# A nanobody interface on a DUF2190 family protein

The surface that this nanobody covers is made of loops rich in glycine, serine, valine and aspartate, together with short stretches of strand. It belongs to a DUF2190 family protein from Desulfovibrionaceae. All structures and binding outcomes described here are computed predictions, not measurements.

Target sequence: MAQNHICKGKVLDWTNGTGSDVLSGQAVVVGSIFAVALGDIADGESGVLSISEVYALPKAAEALTQGAKVYWDVDGDPKNGVVGSGALTATALNNVYTGVVMNAAVADAETVNVKINA

Starting nanobody: QVKLQQSGGGLVQPGGSLRLSCAASESIISNYPVGWYRQAPGNQRELVATIAKDGRTRYADSVKGRFTISRDNAKNTVYLQMNNLEPGDTAVYYCNLHPSGGYRYSGLYWGQGTQVTVSS

Predicted structure:
Amino acid sequence: MAQNHICKGKVLDWTNGTGSDVLSGQAVVVGSIFAVALGDIADGESGVLSISEVYALPKAAEALTQGAKVYWDVDGDPKNGVVGSGALTATALNNVYTGVVMNAAVADAETVNVKINA
Amino acid sequence: QVKLQQSGGGLVQPGGSLRLSCAASESIISNYPVGWYRQAPGNQRELVATIAKDGRTRYADSVKGRFTISRDNAKNTVYLQMNNLEPGDTAVYYCNLHPSGGYRYSGLYWGQGTQVTVSS
Repeated sequence: MAQNHICKGKVLDWTNGTGSDVLSGQAVVVGSIFAVALGDIADGESGVLSISEVYALPKAAEALTQGAKVYWDVDGDPKNGVVGSGALTATALNNVYTGVVMNAAVADAETVNVKINA
Repeated sequence: QVKLQQSGGGLVQPGGSLRLSCAASESIISNYPVGWYRQAPGNQRELVATIAKDGRTRYADSVKGRFTISRDNAKNTVYLQMNNLEPGDTAVYYCNLHPSGGYRYSGLYWGQGTQVTVSS
């Protein structure tokens, strides 16, 4: 292990300044980093975000192939979910790079397994 | 702390109408997508109507053409207008302010629930 090694880089310490509570499993964008909250983080409090590993995340009504890059549309419409609550899409424009699809998902699937920041 | 206060439920005959209201204690209703859910005894909670911040809506197939979701930001309130009610609409109805990125049943702010009973 190199002497400049700090950590494995799998998590990010984060202070919630959003004005709202963040729930475990919720997507959180920190600058250009897509993250998933590992626990509930009240507004004004600090907690830990995952920036690695595989998560099942809400997706738009489009088919996604294994290995495809996906992007988080913060105002996107998840399949069978609350409109405008956010969804993964293959469309990069104006969206945040999230990661790569681990398993193909048909258009009607509500979620897709994504290795984040891959 | 935000509170969601629901009203407008009750007993109605088939074919009747009700309007449910969901009022927030703070002026935040415009900051969130909103869902209306229902749960009948022995069933899982079902999303029946949603409205995005920009006013786009979506409905479950079972209620399309009969239910209408709307938002009045000046009154900090979301409504569910339910027309042509059927016995299958009998359930406890919940409103939810939905933070971005949550799964469809994982809401931050829930109303207390209101009973709707459709019976002859």

Numbering is sequential along each chain, with no antibody scheme applied. Every substitution is made in the nanobody, and each round is compared with the template, the best design up to that point.

## CDR3 and its neighbours

The first round changes His98 to Leu and Leu108 to Tyr, and the modelled complex is destabilized. Leu98 rests against target Val82 and Ser85 as the histidine does, while Tyr108 keeps the contact with target Asp21 and adds one with Leu23. These contacts do not explain the decline, and the template is unchanged.

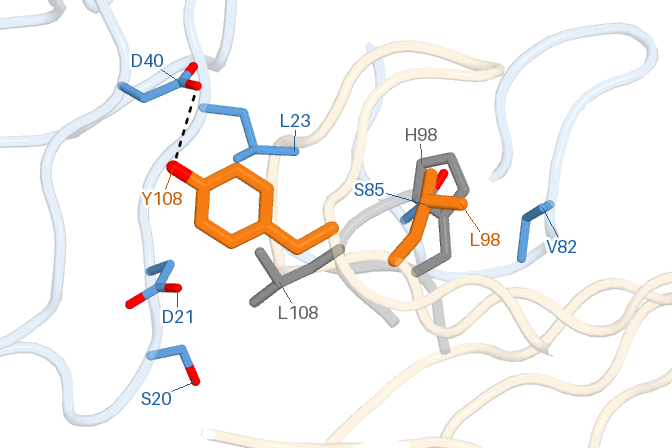
His98 to Leu and Leu108 to Tyr near target Asp21, Leu23, Val82 and Ser85, with old side chains in gray, new ones in orange and target residues in blue. Here and below, any dashes link polar atoms that lie close in one sampled model; the text follows the consensus of the predictions, so the two can differ.

For the variant combining Ala52 to Ser with Gly101 to Val, predicted affinity declines. Position 52 still meets target Val83. Val101, however, leans on target Gln26 and gives up the glycine's main-chain hydrogen bond with Ser85, and the nanobody's Ser100 loses its bond to Gln26. A branched side chain may distort the loop here, although Ser52 could also contribute.

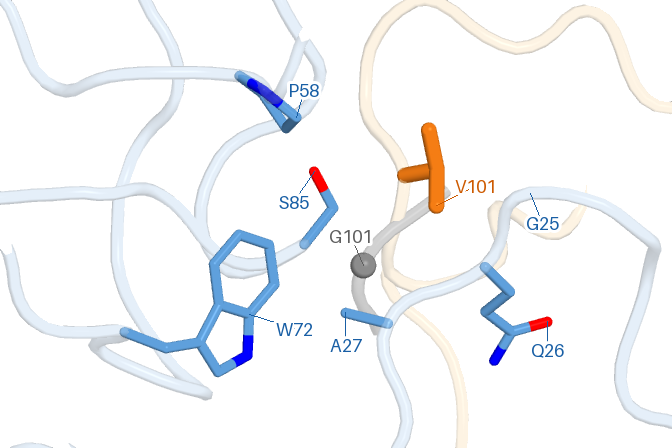
Gly101 to Val among target Gln26, Ala27, Trp72 and Ser85.

Following Gly101 to Met and Leu108 to Val, the nanobody is predicted to bind more weakly. Met101 touches target Ala27, but the same hydrogen bonds disappear, and the shorter Val108 makes no lasting contact. The nanobody's Tyr103 also leaves target Thr111, and Arg104 loses its salt bridge to target Glu110, suggesting a wider shift of CDR3. The starting design remains the template.

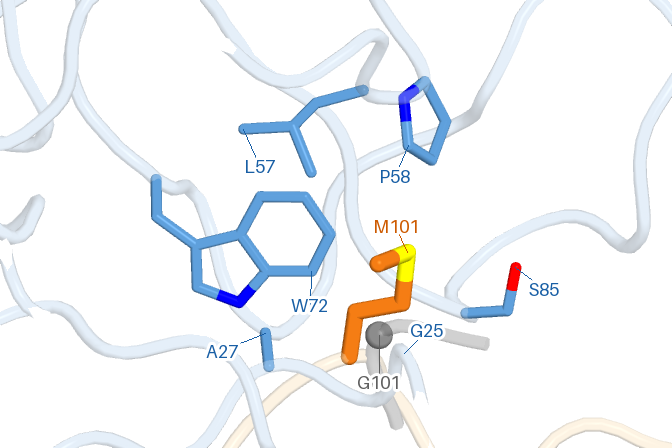
Gly101 to Met near target Ala27, Pro58, Trp72 and Ser85.

## CDR1 and the adjoining surface

With Pro33 to Gly and Ile51 to Phe, predicted engagement with the target fades sharply. In the template, the proline lies against target Gly84 and Ser85, and the isoleucine only grazes Val83. The variant yields no reliable bound structure, so neither the loss of a rigid ring nor the added bulk can be singled out.

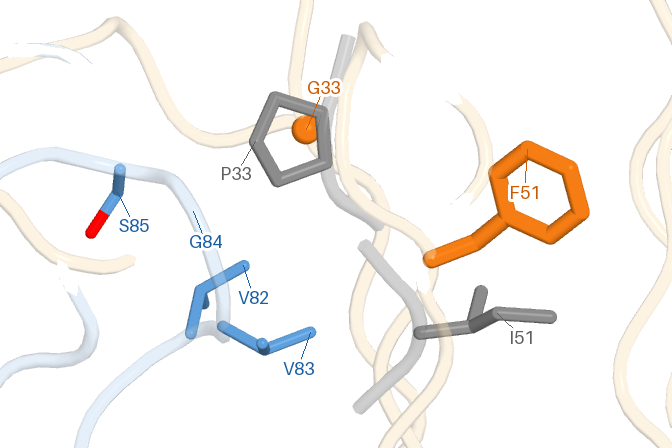
Pro33 to Gly and Ile51 to Phe beside target Val82, Val83, Gly84 and Ser85.

When Tyr32 to His is modelled, the complex is stabilized, and this variant becomes the template. Both residues form a hydrogen bond with target Ser20. The smaller imidazole may suit that polar partner better, but the contacts alone do not account for the gain.

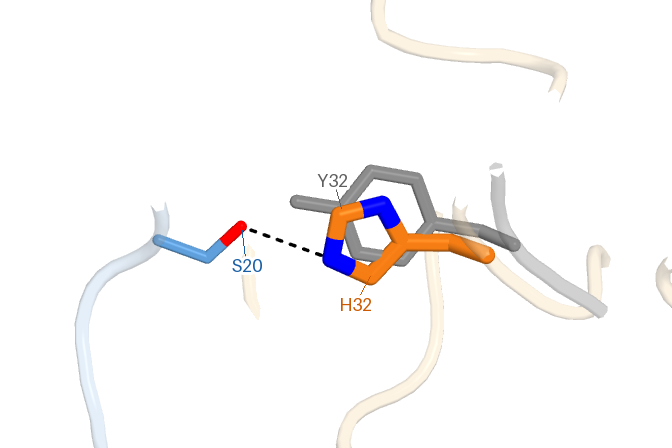
Tyr32 to His beside target Ser20.

For Pro33 to Leu together with Gly101 to Trp, predicted affinity declines steeply, and the pair is discarded. The nanobody cannot be placed on the target with confidence. Both replaced residues lie close against target Ser85, where larger side chains plausibly lack room.

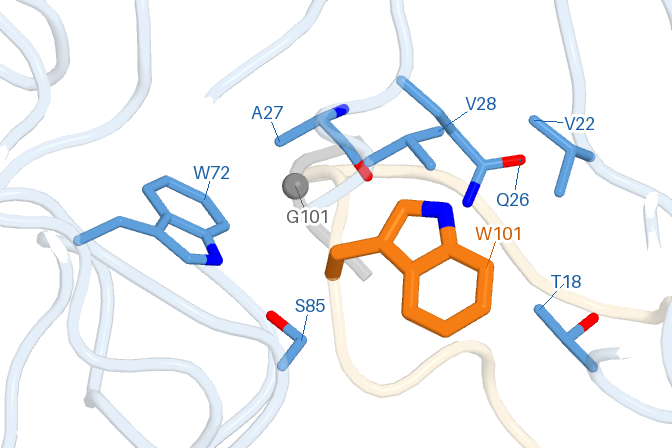
Gly101 to Trp among target Gln26, Ala27, Trp72 and Ser85.

## The middle of CDR3

Following Tyr103 to Asn, the nanobody is predicted to bind more strongly, and the substitution is carried forward. The tyrosine rests on target Thr111, whereas the asparagine has no stable partner. Elsewhere, the nanobody's Ser100 gains a main-chain hydrogen bond with target Ala27, and Tyr109 gains a hydrogen bond to target Asp21 as Leu108 leaves that residue. Removing the ring seems to let the loop settle more favorably.

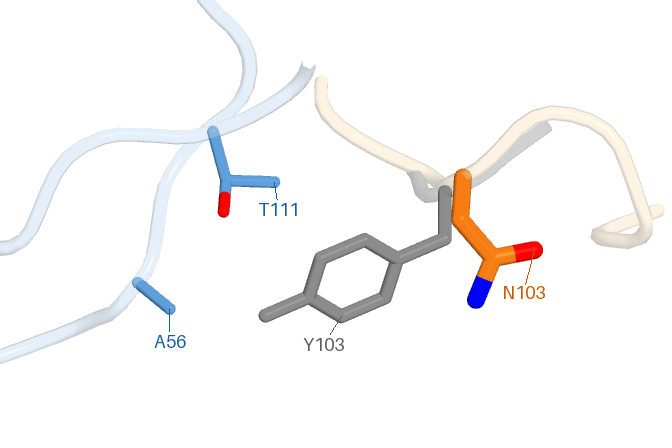
Tyr103 to Asn near target Ala56 and Thr111.

With Gly101 to Ser alone, predicted engagement fades, and the template keeps its glycine. The serine touches target Trp72 and Val74 but forfeits the main-chain bond with Ser85. The nanobody also loses the Ser100 bond to target Ala27 and the packing of Tyr109 against Asp21. Together with the valine, methionine and tryptophan variants, this suggests that even a small side chain hinders the backbone's close approach.

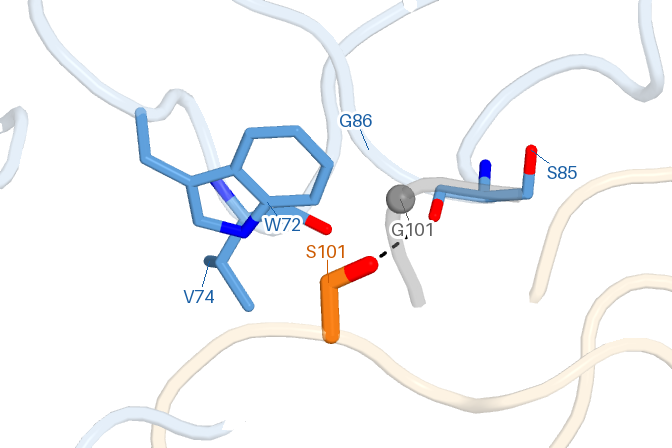
Gly101 to Ser near target Trp72, Val74 and Ser85, with the old nanobody laid onto the new pose.

When Ala52 to Met and Ser100 to Gly are modelled together, the complex is greatly destabilized. No dependable binding mode emerges. Methionine may crowd target Val83, which the alanine already touches, or glycine may loosen the backbone that pairs with target Ala27. Neither is retained.

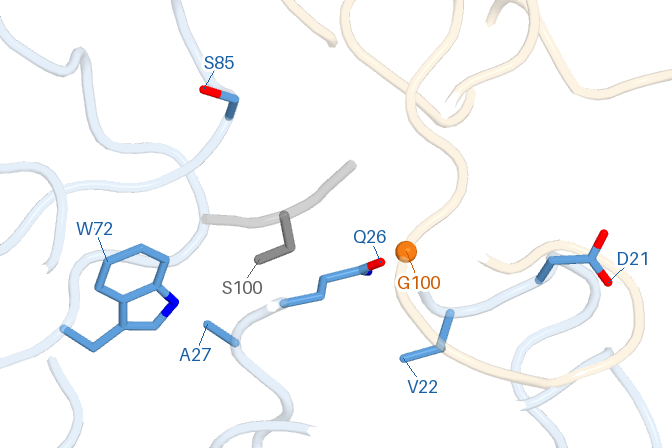
Ser100 to Gly near target Gln26, Ala27 and Trp72, with the variant laid onto the earlier design's pose.

## The flanks of the interface

For the variant with Arg58 to Tyr and Tyr109 to Arg, predicted affinity declines. Arg58 donates hydrogen bonds to the target backbone at Pro78 and Gly81 and lies against Val83, whereas Tyr58 merely brushes that valine. Arg109 forms a salt bridge with target Asp21, replacing the tyrosine's packing and hydrogen bonds there, and the nanobody's Leu47 leaves target Gly81 and Val82. The new charge pair apparently does not repay these losses, and the template stands.

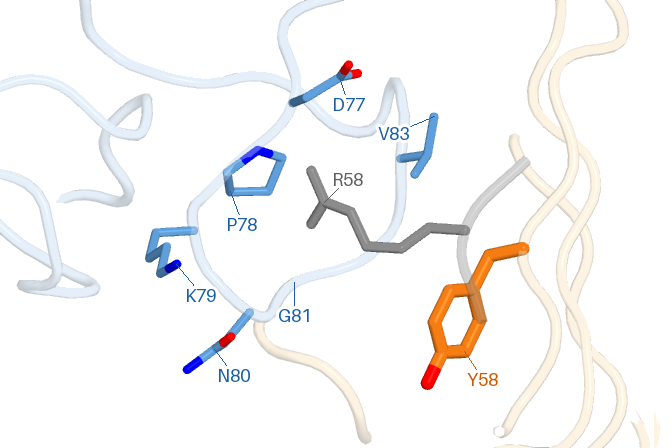
Arg58 to Tyr beside target Asp77, Pro78, Gly81 and Val83.

Following Gly102 to Asn, the nanobody is predicted to bind much more weakly, so the glycine stays. It scarcely reaches target Pro58, while the asparagine settles against Gln26. The nanobody's Ser100 trades its bond with target Ala27 for one to the Val74 backbone, and Tyr109 loses packing and a hydrogen bond at target Asp21. This particular polar side chain appears to pull the loop out of alignment.

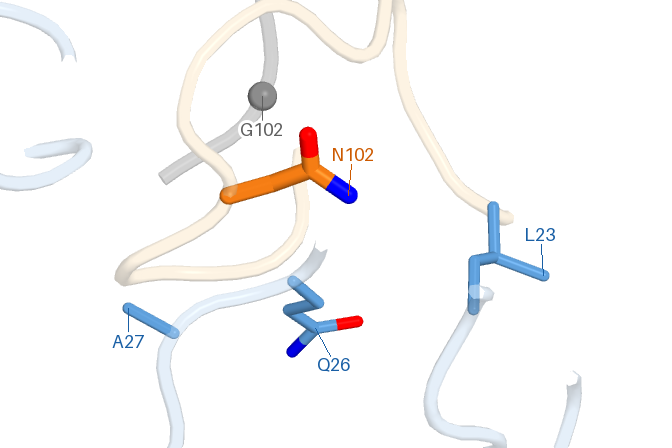
Gly102 to Asn beside target Leu23, Gln26 and Ala27.

With Leu108 to Tyr, now on its own, predicted engagement fades markedly. In this template the leucine lies against target Leu23, a natural aliphatic pairing. The tyrosine moves to target Ser20 and Asp21 and bonds to the latter's backbone, while Tyr109 loses its hydrogen bonds there and Ser100 loses its bond with target Ala27. The ring seems to displace its neighbour, and the leucine is kept.

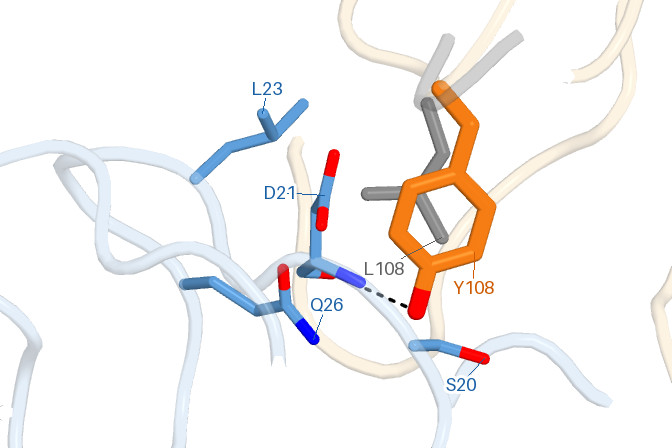
Leu108 to Tyr near target Ser20, Asp21 and Leu23.

When Arg104 to Ile and Leu108 to Trp are modelled, the complex is strongly destabilized, leaving the template as it is. Isoleucine cannot replace the salt bridge to target Glu110 and finds no steady partner. Trp108 sits on target Ser20 instead of Leu23, and the bonds from Ser100 and Tyr109 to the target backbone are lost. This resembles the tyrosine's effect, although the missing charge may also matter.

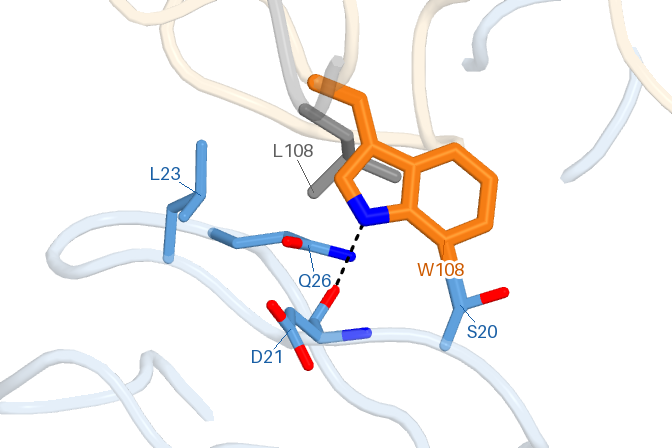
Leu108 to Trp near target Ser20, Asp21 and Leu23.

## The centre of the interface

For Thr50 to Val combined with Ser100 to Gln, predicted affinity improves, giving a new template. Val50 exchanges a hydrogen bond to the target's Val83 backbone for nonpolar packing against both Val82 and Val83. Gln100 preserves the main-chain bond with target Ala27 and lies against Gln26, Trp72 and Val74, adding hydrogen bonds to Trp72 and the backbone of Val74 and Ser85. The nanobody's Arg58 also gains a salt bridge with target Asp77, although Leu47 loses its contacts. The long amide is an appealing explanation, but its share cannot be separated from the valine's.

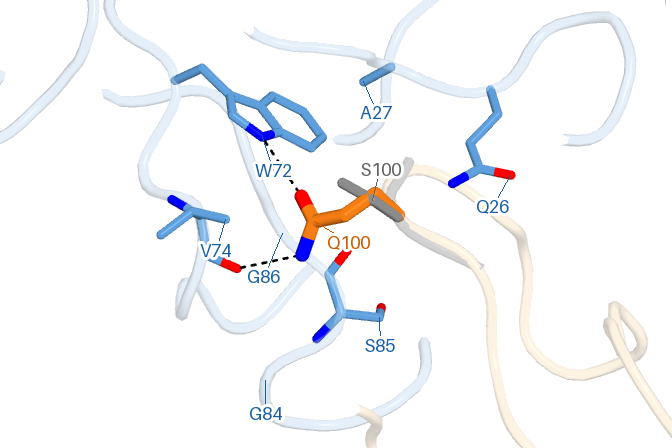
Ser100 to Gln among target Gln26, Ala27, Trp72, Val74 and Ser85.

Following Pro33 to Asn and Ala52 to Gln, the nanobody is predicted to bind far more weakly, and no trustworthy complex is obtained. The template's proline rests on target Val82 and Ser85, and its alanine on Val83. Polar amides plausibly suit this largely nonpolar patch poorly, and both are dropped.

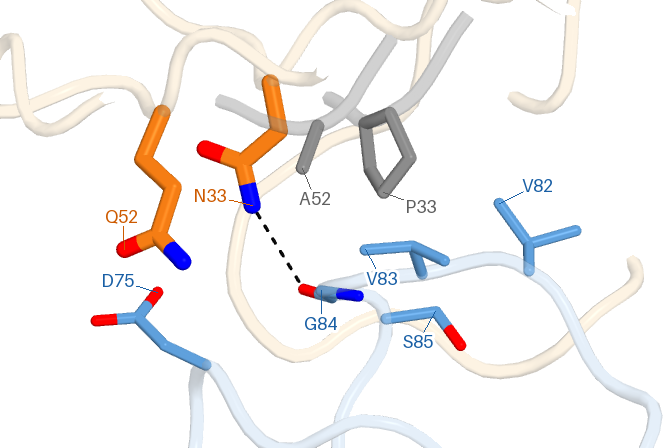
Pro33 to Asn and Ala52 to Gln near target Val82, Val83 and Ser85.

With Val34 to Ala and Gly102 to Leu, predicted engagement intensifies, and both are adopted. Position 34 has no steady target contact in either form. Whereas the glycine only skims the surface, Leu102 covers target Leu23, Gly25 and Gln26. The nanobody's Gln100 ceases to pack against Gln26, and Arg104 gains a bond to the target's Asn80 backbone. The contrast with asparagine suggests that position 102 favors nonpolar bulk, though an indirect effect of Ala34 remains possible.

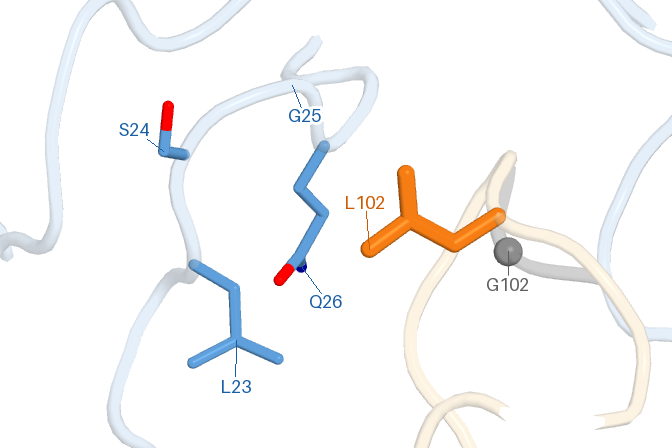
Gly102 to Leu beside target Leu23, Gly25 and Gln26.

## What the target asks of a binder

The best design overall carries His32, Ala34, Val50, Gln100, Leu102 and Asn103. Its interface is modelled with confidence, and it is predicted to bind far better than the starting nanobody.

Final nanobody: QVKLQQSGGGLVQPGGSLRLSCAASESIISNHPAGWYRQAPGNQRELVAVIAKDGRTRYADSVKGRFTISRDNAKNTVYLQMNNLEPGDTAVYYCNLHPQGLNRYSGLYWGQGTQVTVSS

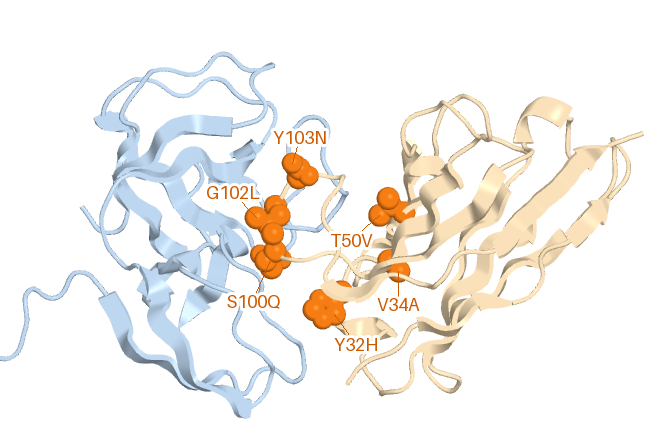
The final complex, with the target in pale blue, the nanobody in pale orange and side chains that differ from the start as orange spheres.

The predictions favor a CDR3 that lies backbone to backbone with the target, pairing position 100 with target Ala27 and Gly101 with target Ser85. A glutamine at 100 can also reach target Trp72 and Val74. Leucines at 102 and 108 suit target Leu23, while compact nonpolar residues, Pro33, Val50 and Ala52, cover target Val82 and Val83. Around this core, the favored design places His32 at target Ser20, Tyr109 at Asp21, and the basic Lys53, Arg56 and Arg58 at Asp75 and Asp77. A small polar residue is preferred to tyrosine at 103.

The predictions argue against a side chain at 101, asparagine at 102 and aromatic rings at 108. Replacing Pro33 or Ala52 also appears risky, although each is changed only alongside another substitution. Above all, they disfavor new side-chain contacts that come at the cost of CDR3's hydrogen bonds to the target backbone.